The target was the DNA repair protein MmcB-related protein.

Target sequence: MTEEEMQKKLGRHLFLKNITIPNITMHGDGKGEYEADLIYFNLKVRVVTEIEIKVSIQDFRADFKKKRYHDHLHVGYLYYAVPQDLYEDHKDEIESLLGDAGLIVVNISNNKREDARYIKRAKKRKDVKALNESEVINYLRIGCMKWVNR

Starting binder sequence: MVTEKEVEELIAKARKVGLNDFAEGLQDLLDLYRKQKAMGKPGKRASRIIMRYLTMLFKYIYEEPGEKLQ

Backbone model:
């Protein structure tokens, strides 16, 4: 399963309740820029959840060896999302590396109802700031562009 | 671009088939749209952005996962 296929399945699962945006550049307050694979939030809480998509065990392992780029003022939760077969093949290793991050498993079969399943809940980060209304509107604008141009 | 009436109809249809979380999400976006539109000139750009996002959702619903409302 490709990263694009993962984004599509996660988007299908999440868009029924959340605003979702793929491939978005996150601007940090002195923490550097990074691209998030997928973010989501709902209009009631407005705290961003970031999803990092990993389709190989090598890519998963590599994320824990480099500087973290998943640290942003508005990102309150971080999830890793992996396809079902990758999870089944590497369950113990994946779960041992997560720390405070959560885990989503993406269903391989399209004939089942669930596209995604939350295995472990992310721990909320300290000092996160919810989006204000102007920031919500800006993210909506970006979401329109990113989904159309994907 | 979708209209308010089309969004209201989709909300009602979603509720009729039991997609209540989806209907609530659409209602929240429609409420935000109406808030911005009620501001007049200051809210004009924001209201257009919200309706553009709703238009994208309509395409996503009917073109790829359209079976969710059938």
């Amino acid at each position: 399963m490709t990263e694009e296929e993962m984004q599509k399945k996660l988007g299908r699962h999440l868009f029924l309740k959340n605003i979702t945006i793929p491939n978005i550049t996150m601007h940090g307050d002195g923490k550097g820029e990074y691209e998030a694979d997928l973010i989501y939030f709902n209009l009631k809480v407005r705290v961003v959840t970031e999803i990092e998509i990993k389709v190989s065990i090598q890519d998963f392992r590599a994320d824990f060896k480099k500087k973290r780029y998943h640290d942003h003022l508005h990102v309150g939760y971080l999830y890793y999302a992996v396809p079902q077969d990758l999870y089944e093949d590497h369950k113990d290793e994946i779960e041992s590396l997560l720390g405070d991050a959560g885990l989503i498993v993406v269903n391989i079969s399209n004939n089942k109802r669930e596209d995604a399943r939350y295995i472990k809940r992310a721990k909320k980060r300290k000092d996160v700031k919810a989006l204000n209304e102007s920031e919500v509107i800006n993210y909506l604008r970006i979401g329109c562009m990113k989904w159309v141009n994907r | 671009m979708v209209t308010e009436k089309e969004v209201e109809e989709l909300i009602a249809k979603a509720r009729k088939v039991g997609l209540n979380d989806f209907a609530e999400g659409l209602q929240d976006l429609l409420d935000l749209y109406r808030k911005q539109k009620a501001m007049g000139k200051p809210g004009k750009r924001a209201s257009r952005i919200i309706m553009r996002y709703l238009t994208m959702l309509f395409k996503y619903i009917y073109e790829e996962p359209g079976e969710k409302l059938q």

Every structure and binding outcome described here came from computation rather than experiment.

The first design carried R45M/I50M, both in the binder's third helix. Arg45 had sat near the target's like-charged Arg141, and Ile50 had rested against target Ile137. Predicted binding under R45M/I50M was impaired, and the starting sequence remained the running best. The variant could not be placed reliably on the target, so its contacts offered no explanation. A long, flexible methionine may have fitted poorly at position 50, but the two effects could not be separated.

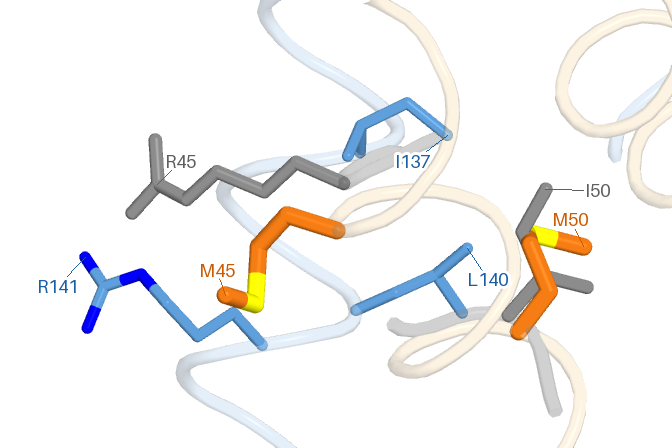
R45M/I50M is shown with the old side chains in gray, the new ones in orange, and target Ile137, Leu140 and Arg141 in blue. Only one of the repeated predictions is pictured each time, with dashes for its possible hydrogen bonds; only those that persist from model to model count as bonds in the text.

Next came G25L/R52Q. Binder Gly25, in the second helix, had made no steady contact, while Arg52, in the third, had leaned on target Cys144. Once G25L/R52Q was introduced, the binder was predicted to be far tighter, and it became the running best. Leu25 reached target Leu16, Lys17 and Asn18, whereas Gln52 only grazed Cys144. Binder Leu29 also gained target Ile19, and binder Leu57 gained target Phe15. Leucine plausibly filled space that glycine had left empty, although neither replacement was tested alone.

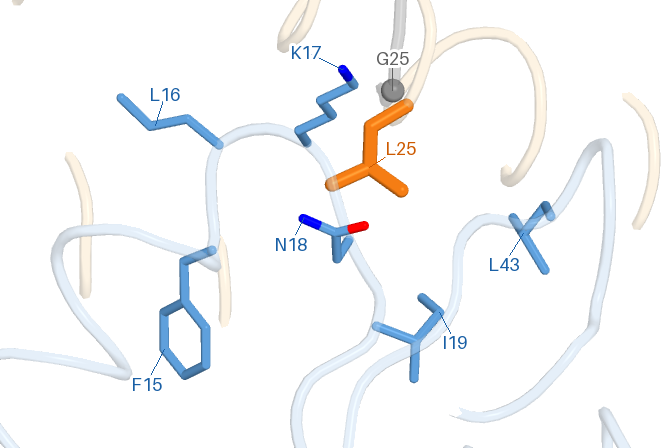
G25L is shown beside target Phe15, Leu16, Lys17, Asn18, Ile19 and Leu43.

F22Y/Q36D altered two positions in the second helix. Binder Phe22 had lain against target Leu16, their backbones joined by a hydrogen bond, and binder Gln36 had hydrogen-bonded to target Glu133. Carrying F22Y/Q36D, the binder was expected to attach far less firmly, and the pair was dropped. Tyr22 kept both Leu16 interactions and added target Phe15, but Asp36 made no steady contact, and binder Asp28 lost its packing against target Lys44. A likely cost was exchanging a hydrogen-bond donor for a negative charge near Glu133, though the tyrosine may have contributed.

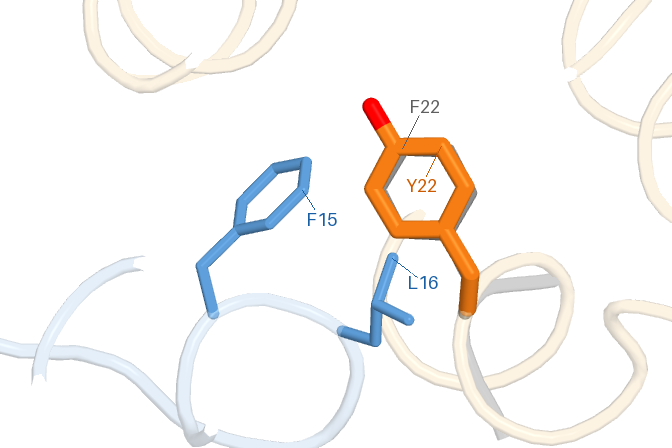
F22Y is shown with target Phe15 and Leu16.

A46V/Y53E lay in the third helix. Binder Ala46 had touched target Ile137, while Tyr53 had nestled among target Ile19, Leu140 and Cys144 and hydrogen-bonded to the backbone of Thr20. The A46V/Y53E variant, set against the running best, was a far weaker binder in the prediction and was discarded. No dependable bound arrangement emerged. The probable cause was glutamate, which would remove a broad aromatic surface and put a charge among nonpolar groups, where shedding water is costly.

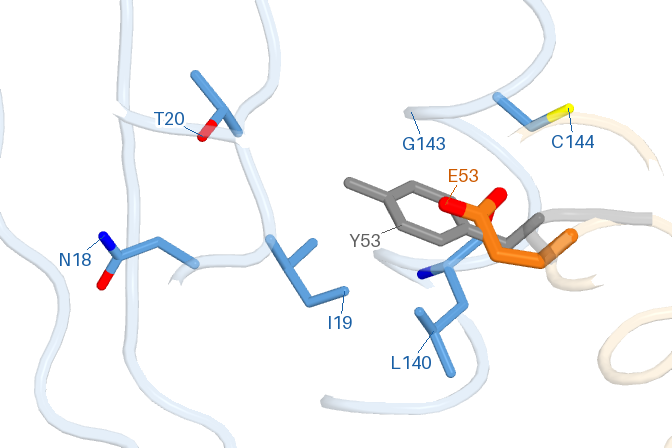
Y53E is shown among target Ile19, Thr20, Leu140, Gly143 and Cys144.

L29H/L32F replaced two leucines of the second helix. Leu29 had contacted target Ile19, Leu43 and Leu140, and Leu32 had met target Glu133 and Ile137. The prediction made L29H/L32F a loser for binding by a wide margin, so both leucines stayed. The modelled complex was too uncertain to read contacts from. Polar histidine may have suited the hydrophobic cluster badly, or the rigid phenylalanine may have crowded its neighbours.

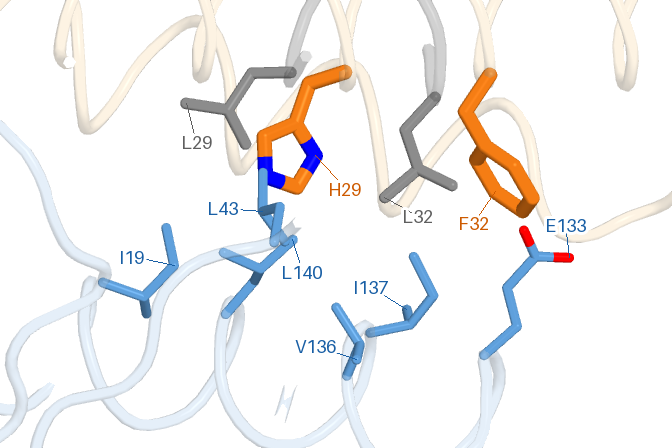
L29H/L32F is overlaid on the earlier design's pose, with target Ile19, Leu43, Glu133, Ile137 and Leu140.

M56T was a single replacement in the third helix, where methionine had spanned target Phe15, Cys144 and Trp147. With M56T, the computed affinity for the target fell sharply, and the running best stood. Thr56 only skimmed target Cys144, Trp147 and Val148. Because nothing else changed, the loss belonged to this position, and threonine was probably too short and too polar to cover the patch.

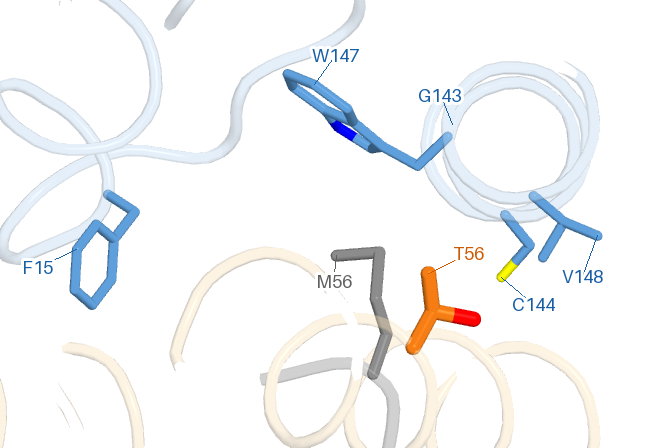
M56T is shown with target Phe15, Cys144, Trp147 and Val148.

M56I/F58V/P65F revisited that position along with two others. Binder Met56 had touched the same three target residues, Phe58 had lacked a steady partner, and Pro65 had made a backbone hydrogen bond to target Lys112. Modelled binding under M56I/F58V/P65F was improved, and all three were carried forward. Ile56 settled against target Cys144, Trp147 and Val148, Phe65 met target Leu16, and Val58 stayed out of steady contact. Binder Gln52 and Tyr53 also closed onto target Cys144 and Gly143, respectively. Isoleucine branches as threonine does but is larger and wholly nonpolar, which may explain why it was accepted. The gain could not be assigned to any one replacement.

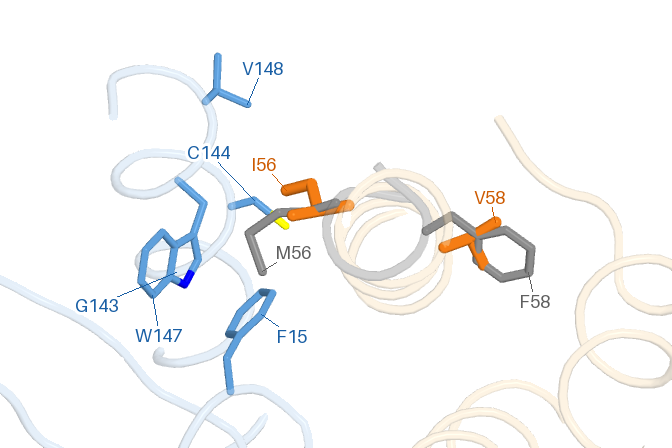
M56I/F58V is shown with target Phe15, Cys144, Trp147 and Val148.

In Q52N/L57F, the binder's outgoing glutamine had rested on target Cys144 and its leucine on target Phe15. Once Q52N/L57F was introduced, the binder was modelled as weaker, and the design was set aside. Asn52 hardly reached Cys144, while Phe57 still met Phe15. Binder Glu64 and Phe65 picked up target Arg12, but Tyr53 lost its hydrogen bond to target Thr20, Ile56 lost target Trp147, and Tyr60 lost target Leu16. The bulkier ring may have shifted the helix at its neighbours' expense.

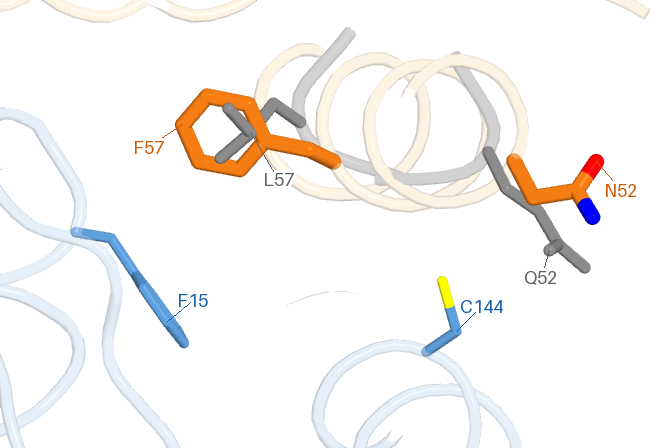
Q52N/L57F is shown beside target Phe15 and Cys144.

Q36Y replaced the binder glutamine that had hydrogen-bonded to target Glu133. Carrying Q36Y, the binder was predicted to attach with about equal firmness, so Gln36 stayed. Tyrosine kept the hydrogen bond and lay against target Glu133 and Ile137, but binder Lys35 lost its packing with Glu133, as did Gln52 with target Cys144. The gains and losses apparently cancelled.

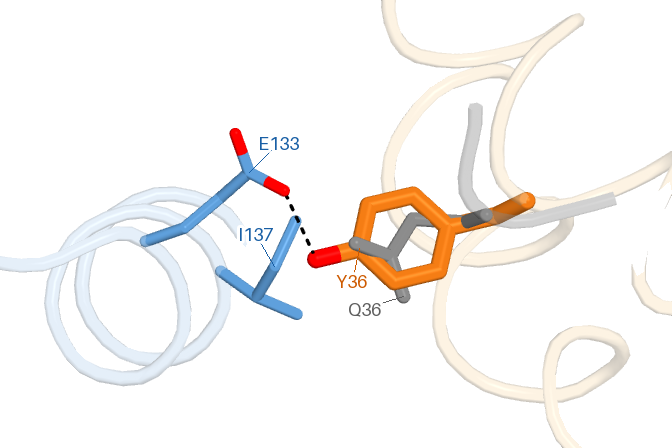
Q36Y is shown with target Glu133 and Ile137.

I49E/I50K/Q52A changed three residues of the third helix. Ile49 had contacted target Ile137, Leu140 and Arg141, Ile50 had shared Ile137, and Gln52 had touched target Cys144. The I49E/I50K/Q52A variant, set against the running best, was computed to be a much weaker binder and was not kept. Its placement on the target was unreliable. Two charges facing Ile137 probably spoiled a hydrophobic contact, whatever attraction Glu49 might have had for Arg141, though the alanine's share was unknown.

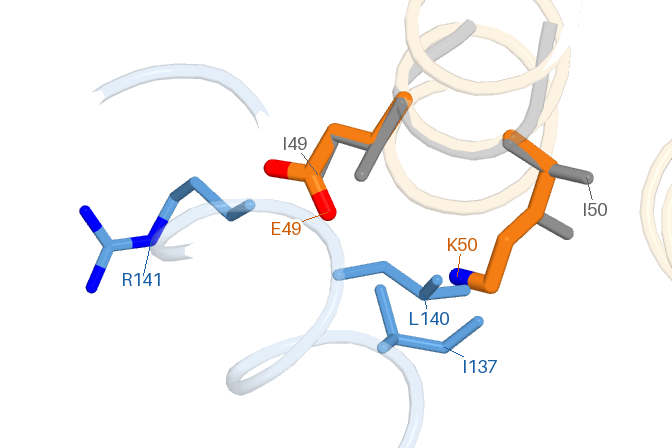
I49E/I50K is overlaid on the earlier design's pose, with target Ile137, Leu140 and Arg141.

F22Q removed the binder ring that had lain against target Leu16, at the site of the hydrogen bond between the two backbones. The prediction made F22Q a winner for binding, and it joined the running best. Gln22 hydrogen-bonded to the Leu16 backbone. Elsewhere, binder Leu32 gained target Leu43, Tyr53 gained target Phe15, and Tyr60 bonded to the backbone of target Trp147, while Gln52 and Tyr60 lost target Cys144 and Leu16, respectively. A slimmer, flexible side chain may have let both helices settle more favorably.

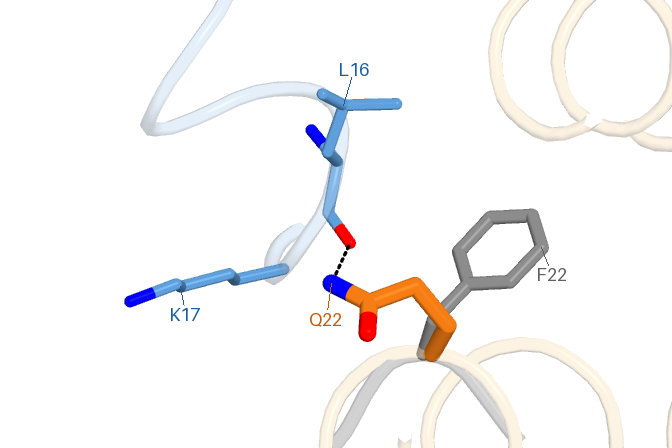
F22Q is shown beside target Leu16 and Lys17.

Q36Y was then tried on this new background, where binder Gln36 had still bonded to target Glu133. With Q36Y, the predicted affinity stayed about where it was, and glutamine was retained. Tyr36 again kept the bond and touched target Glu133 and Ile137, while binder Leu32 and Lys35 lost their packing with Glu133. The ring seemed to take over contact from its neighbours without adding much.

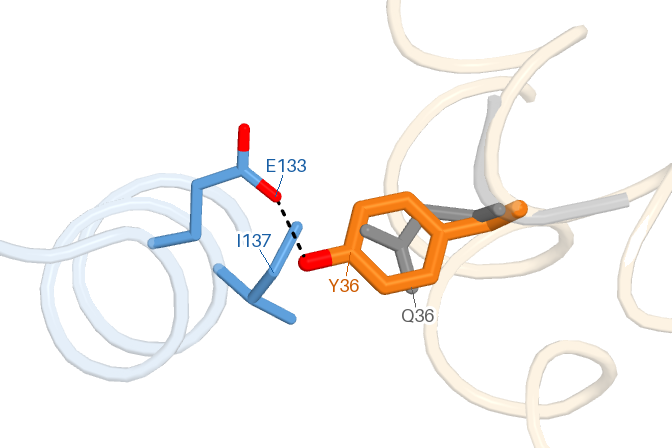
Q36Y is shown next to target Glu133 and Ile137.

I50T/Y60M/K68E followed. Binder Ile50 had touched target Ile137, Tyr60 had lain against target Phe15 and Trp147 and bonded to the latter's backbone, and Lys68 had lacked a steady partner. Computed binding under I50T/Y60M/K68E was roughly preserved, leaving the running best unchanged. Thr50 only brushed target Ile137 and Leu140, Met60 spread over target Arg12, Phe15, Leu16 and Trp147, and Glu68 formed a salt bridge with target Arg113. Binder Glu64 and Phe65 also reached Arg113. These additions may have offset the looser fit at position 50 and the packing lost by binder Asp28, Leu32 and Lys35.

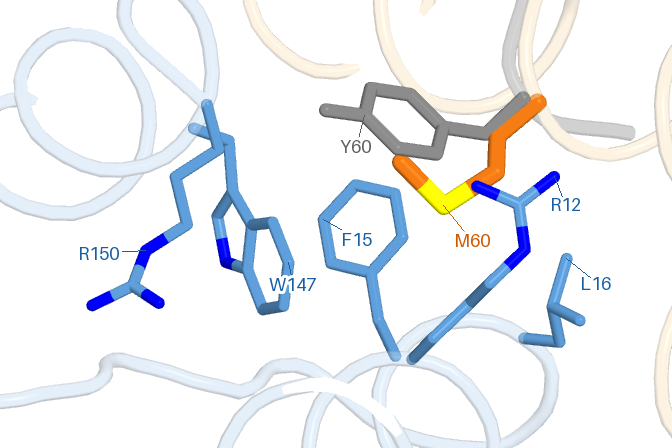
Y60M is shown with target Arg12, Phe15, Leu16, Trp147 and Arg150.

Before E24Q/L25N/K44E, binder Glu24 had formed a salt bridge with target Lys44, and Leu25 had rested on target Lys17 and Asn18. The binder's own Lys44 had made no steady contact. Once E24Q/L25N/K44E was introduced, the binder was predicted to be neither appreciably tighter nor weaker, and none of the three was kept. Gln24 scarcely met target Lys44, and Glu44 found no partner. Asn25 retained leucine's contacts and hydrogen-bonded to the backbones of target Phe15 and Leu16, while binder Gln22 traded its hydrogen bond for packing against Leu16 and Lys17. The new bonds may have compensated for what was lost.

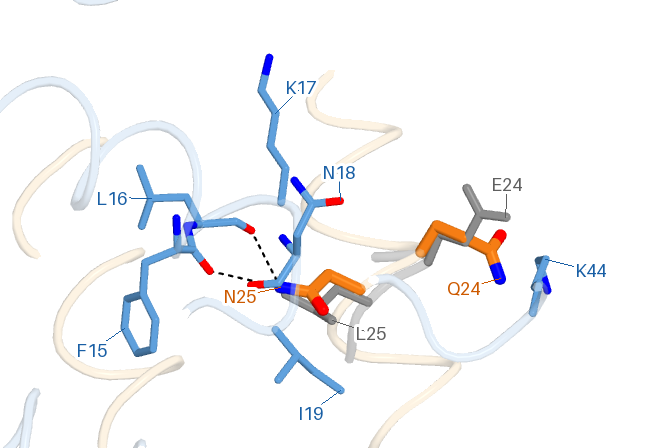
E24Q/L25N is shown with target Phe15, Leu16, Lys17, Asn18 and Lys44.

A46V/K59L changed binder Ala46, which had touched target Ile137, and Lys59, which had grazed target Val148. Carrying A46V/K59L, the binder was expected to attach about as firmly, and the running best stood. Val46 kept Ile137, though binder Ile49 lost it, and Leu59 made no steady contact. Binder Arg45 also no longer sat close to target Arg141. This tolerance of valine suggested that Y53E had caused the large loss under A46V/Y53E.

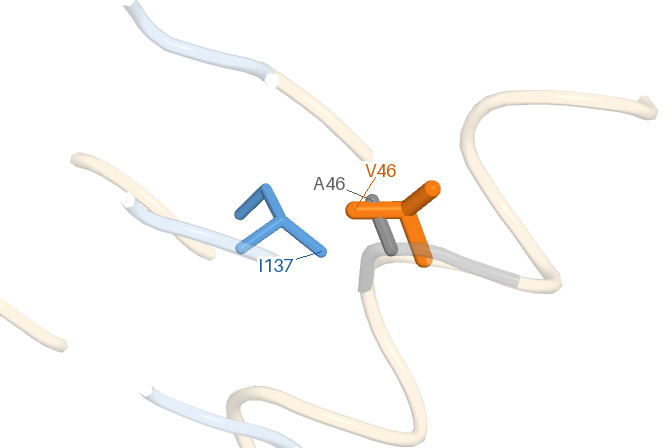
A46V is shown beside target Ile137.

P42K/Y60M replaced binder Pro42, which had lacked steady contact, and Tyr60, the partner of target Phe15 and Trp147. The P42K/Y60M variant, set against the running best, was a roughly equivalent binder in the model and was not adopted. Lys42 found no partner, Met60 again covered target Arg12, Phe15, Leu16 and Trp147, and binder Asp28 lost its packing with target Lys44. Methionine's wider contact probably made up for tyrosine's hydrogen bond.

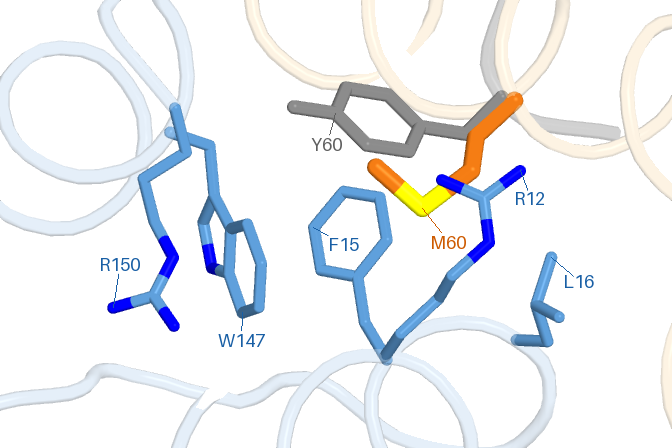
Y60M is shown among target Arg12, Phe15, Leu16, Trp147 and Arg150.

E24M replaced the binder glutamate that had both lain along target Lys44 and paired with its charge. The prediction made E24M essentially neutral for binding, and Glu24 stayed. Met24 kept the contact without the salt bridge. That charge pair seemed to contribute little, as is common when water competes for both partners.

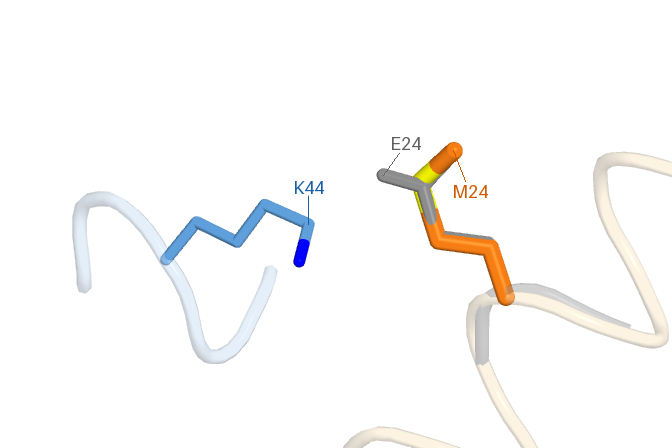
E24M is shown with target Lys44.

Y60F removed the hydroxyl from binder Tyr60, which had touched target Phe15 and Trp147 and bonded to the Trp147 backbone. With Y60F, the modelled affinity stayed about where it was, so tyrosine remained. Phe60 contacted target Arg12, Phe15, Trp147 and Arg150, while binder Asp28 again lost its packing with target Lys44. As with methionine, covering the target's aromatic rings appeared to be enough without the hydrogen bond.

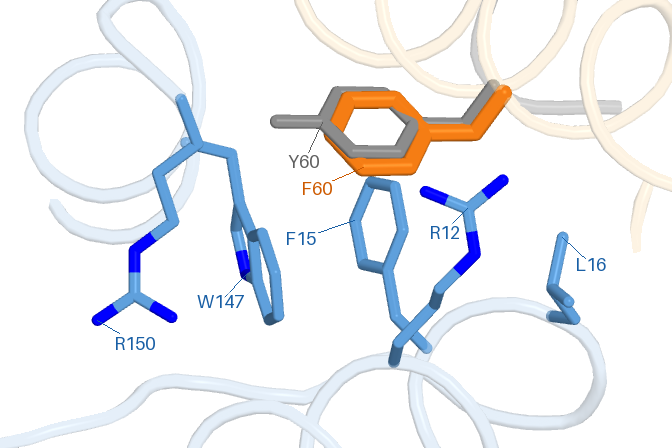
Y60F is shown with target Arg12, Phe15, Leu16, Trp147 and Arg150.

The best design overall carried F22Q/G25L/R52Q/M56I/F58V/P65F. It was predicted to bind far better than the start, and its interface was modelled with confidence.

Final binder sequence: MVTEKEVEELIAKARKVGLNDQAELLQDLLDLYRKQKAMGKPGKRASRIIMQYLTILVKYIYEEFGEKLQ

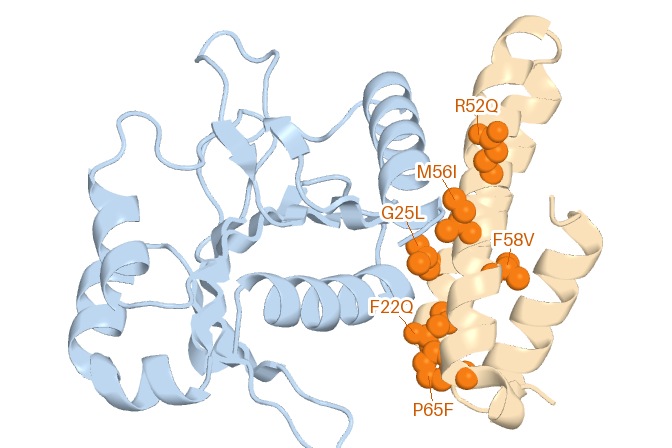
The whole final complex is shown with the target in pale blue, the binder in pale orange, and the side chains that differ from the start as orange spheres.

Taken together, the predictions favored two binder helices presenting a hydrophobic face to the target. Binder Tyr53 lay at its centre, against target Phe15, Ile19, Leu140 and Cys144. Position 56 called for a sizeable nonpolar side chain, isoleucine or methionine, beside target Cys144 and Trp147. Binder Leu29, Leu32 and Ile49 covered target Leu43, Ile137 and Leu140, although the evidence for them came from combined replacements. Near target Leu16 to Asn18, glutamine was preferred to phenylalanine at binder position 22, and leucine or asparagine served at position 25.

The edges were more forgiving. Binder position 60 accepted tyrosine, phenylalanine or methionine, position 36 accepted glutamine or tyrosine as a hydrogen-bond donor to target Glu133, and position 24 did not need its charge. The predictions most directly disfavored threonine at position 56. They also went against designs that put charges at 49, 50 or 53, aspartate at 36, methionines at 45 and 50, or rings in place of the leucines at 29, 32 and 57.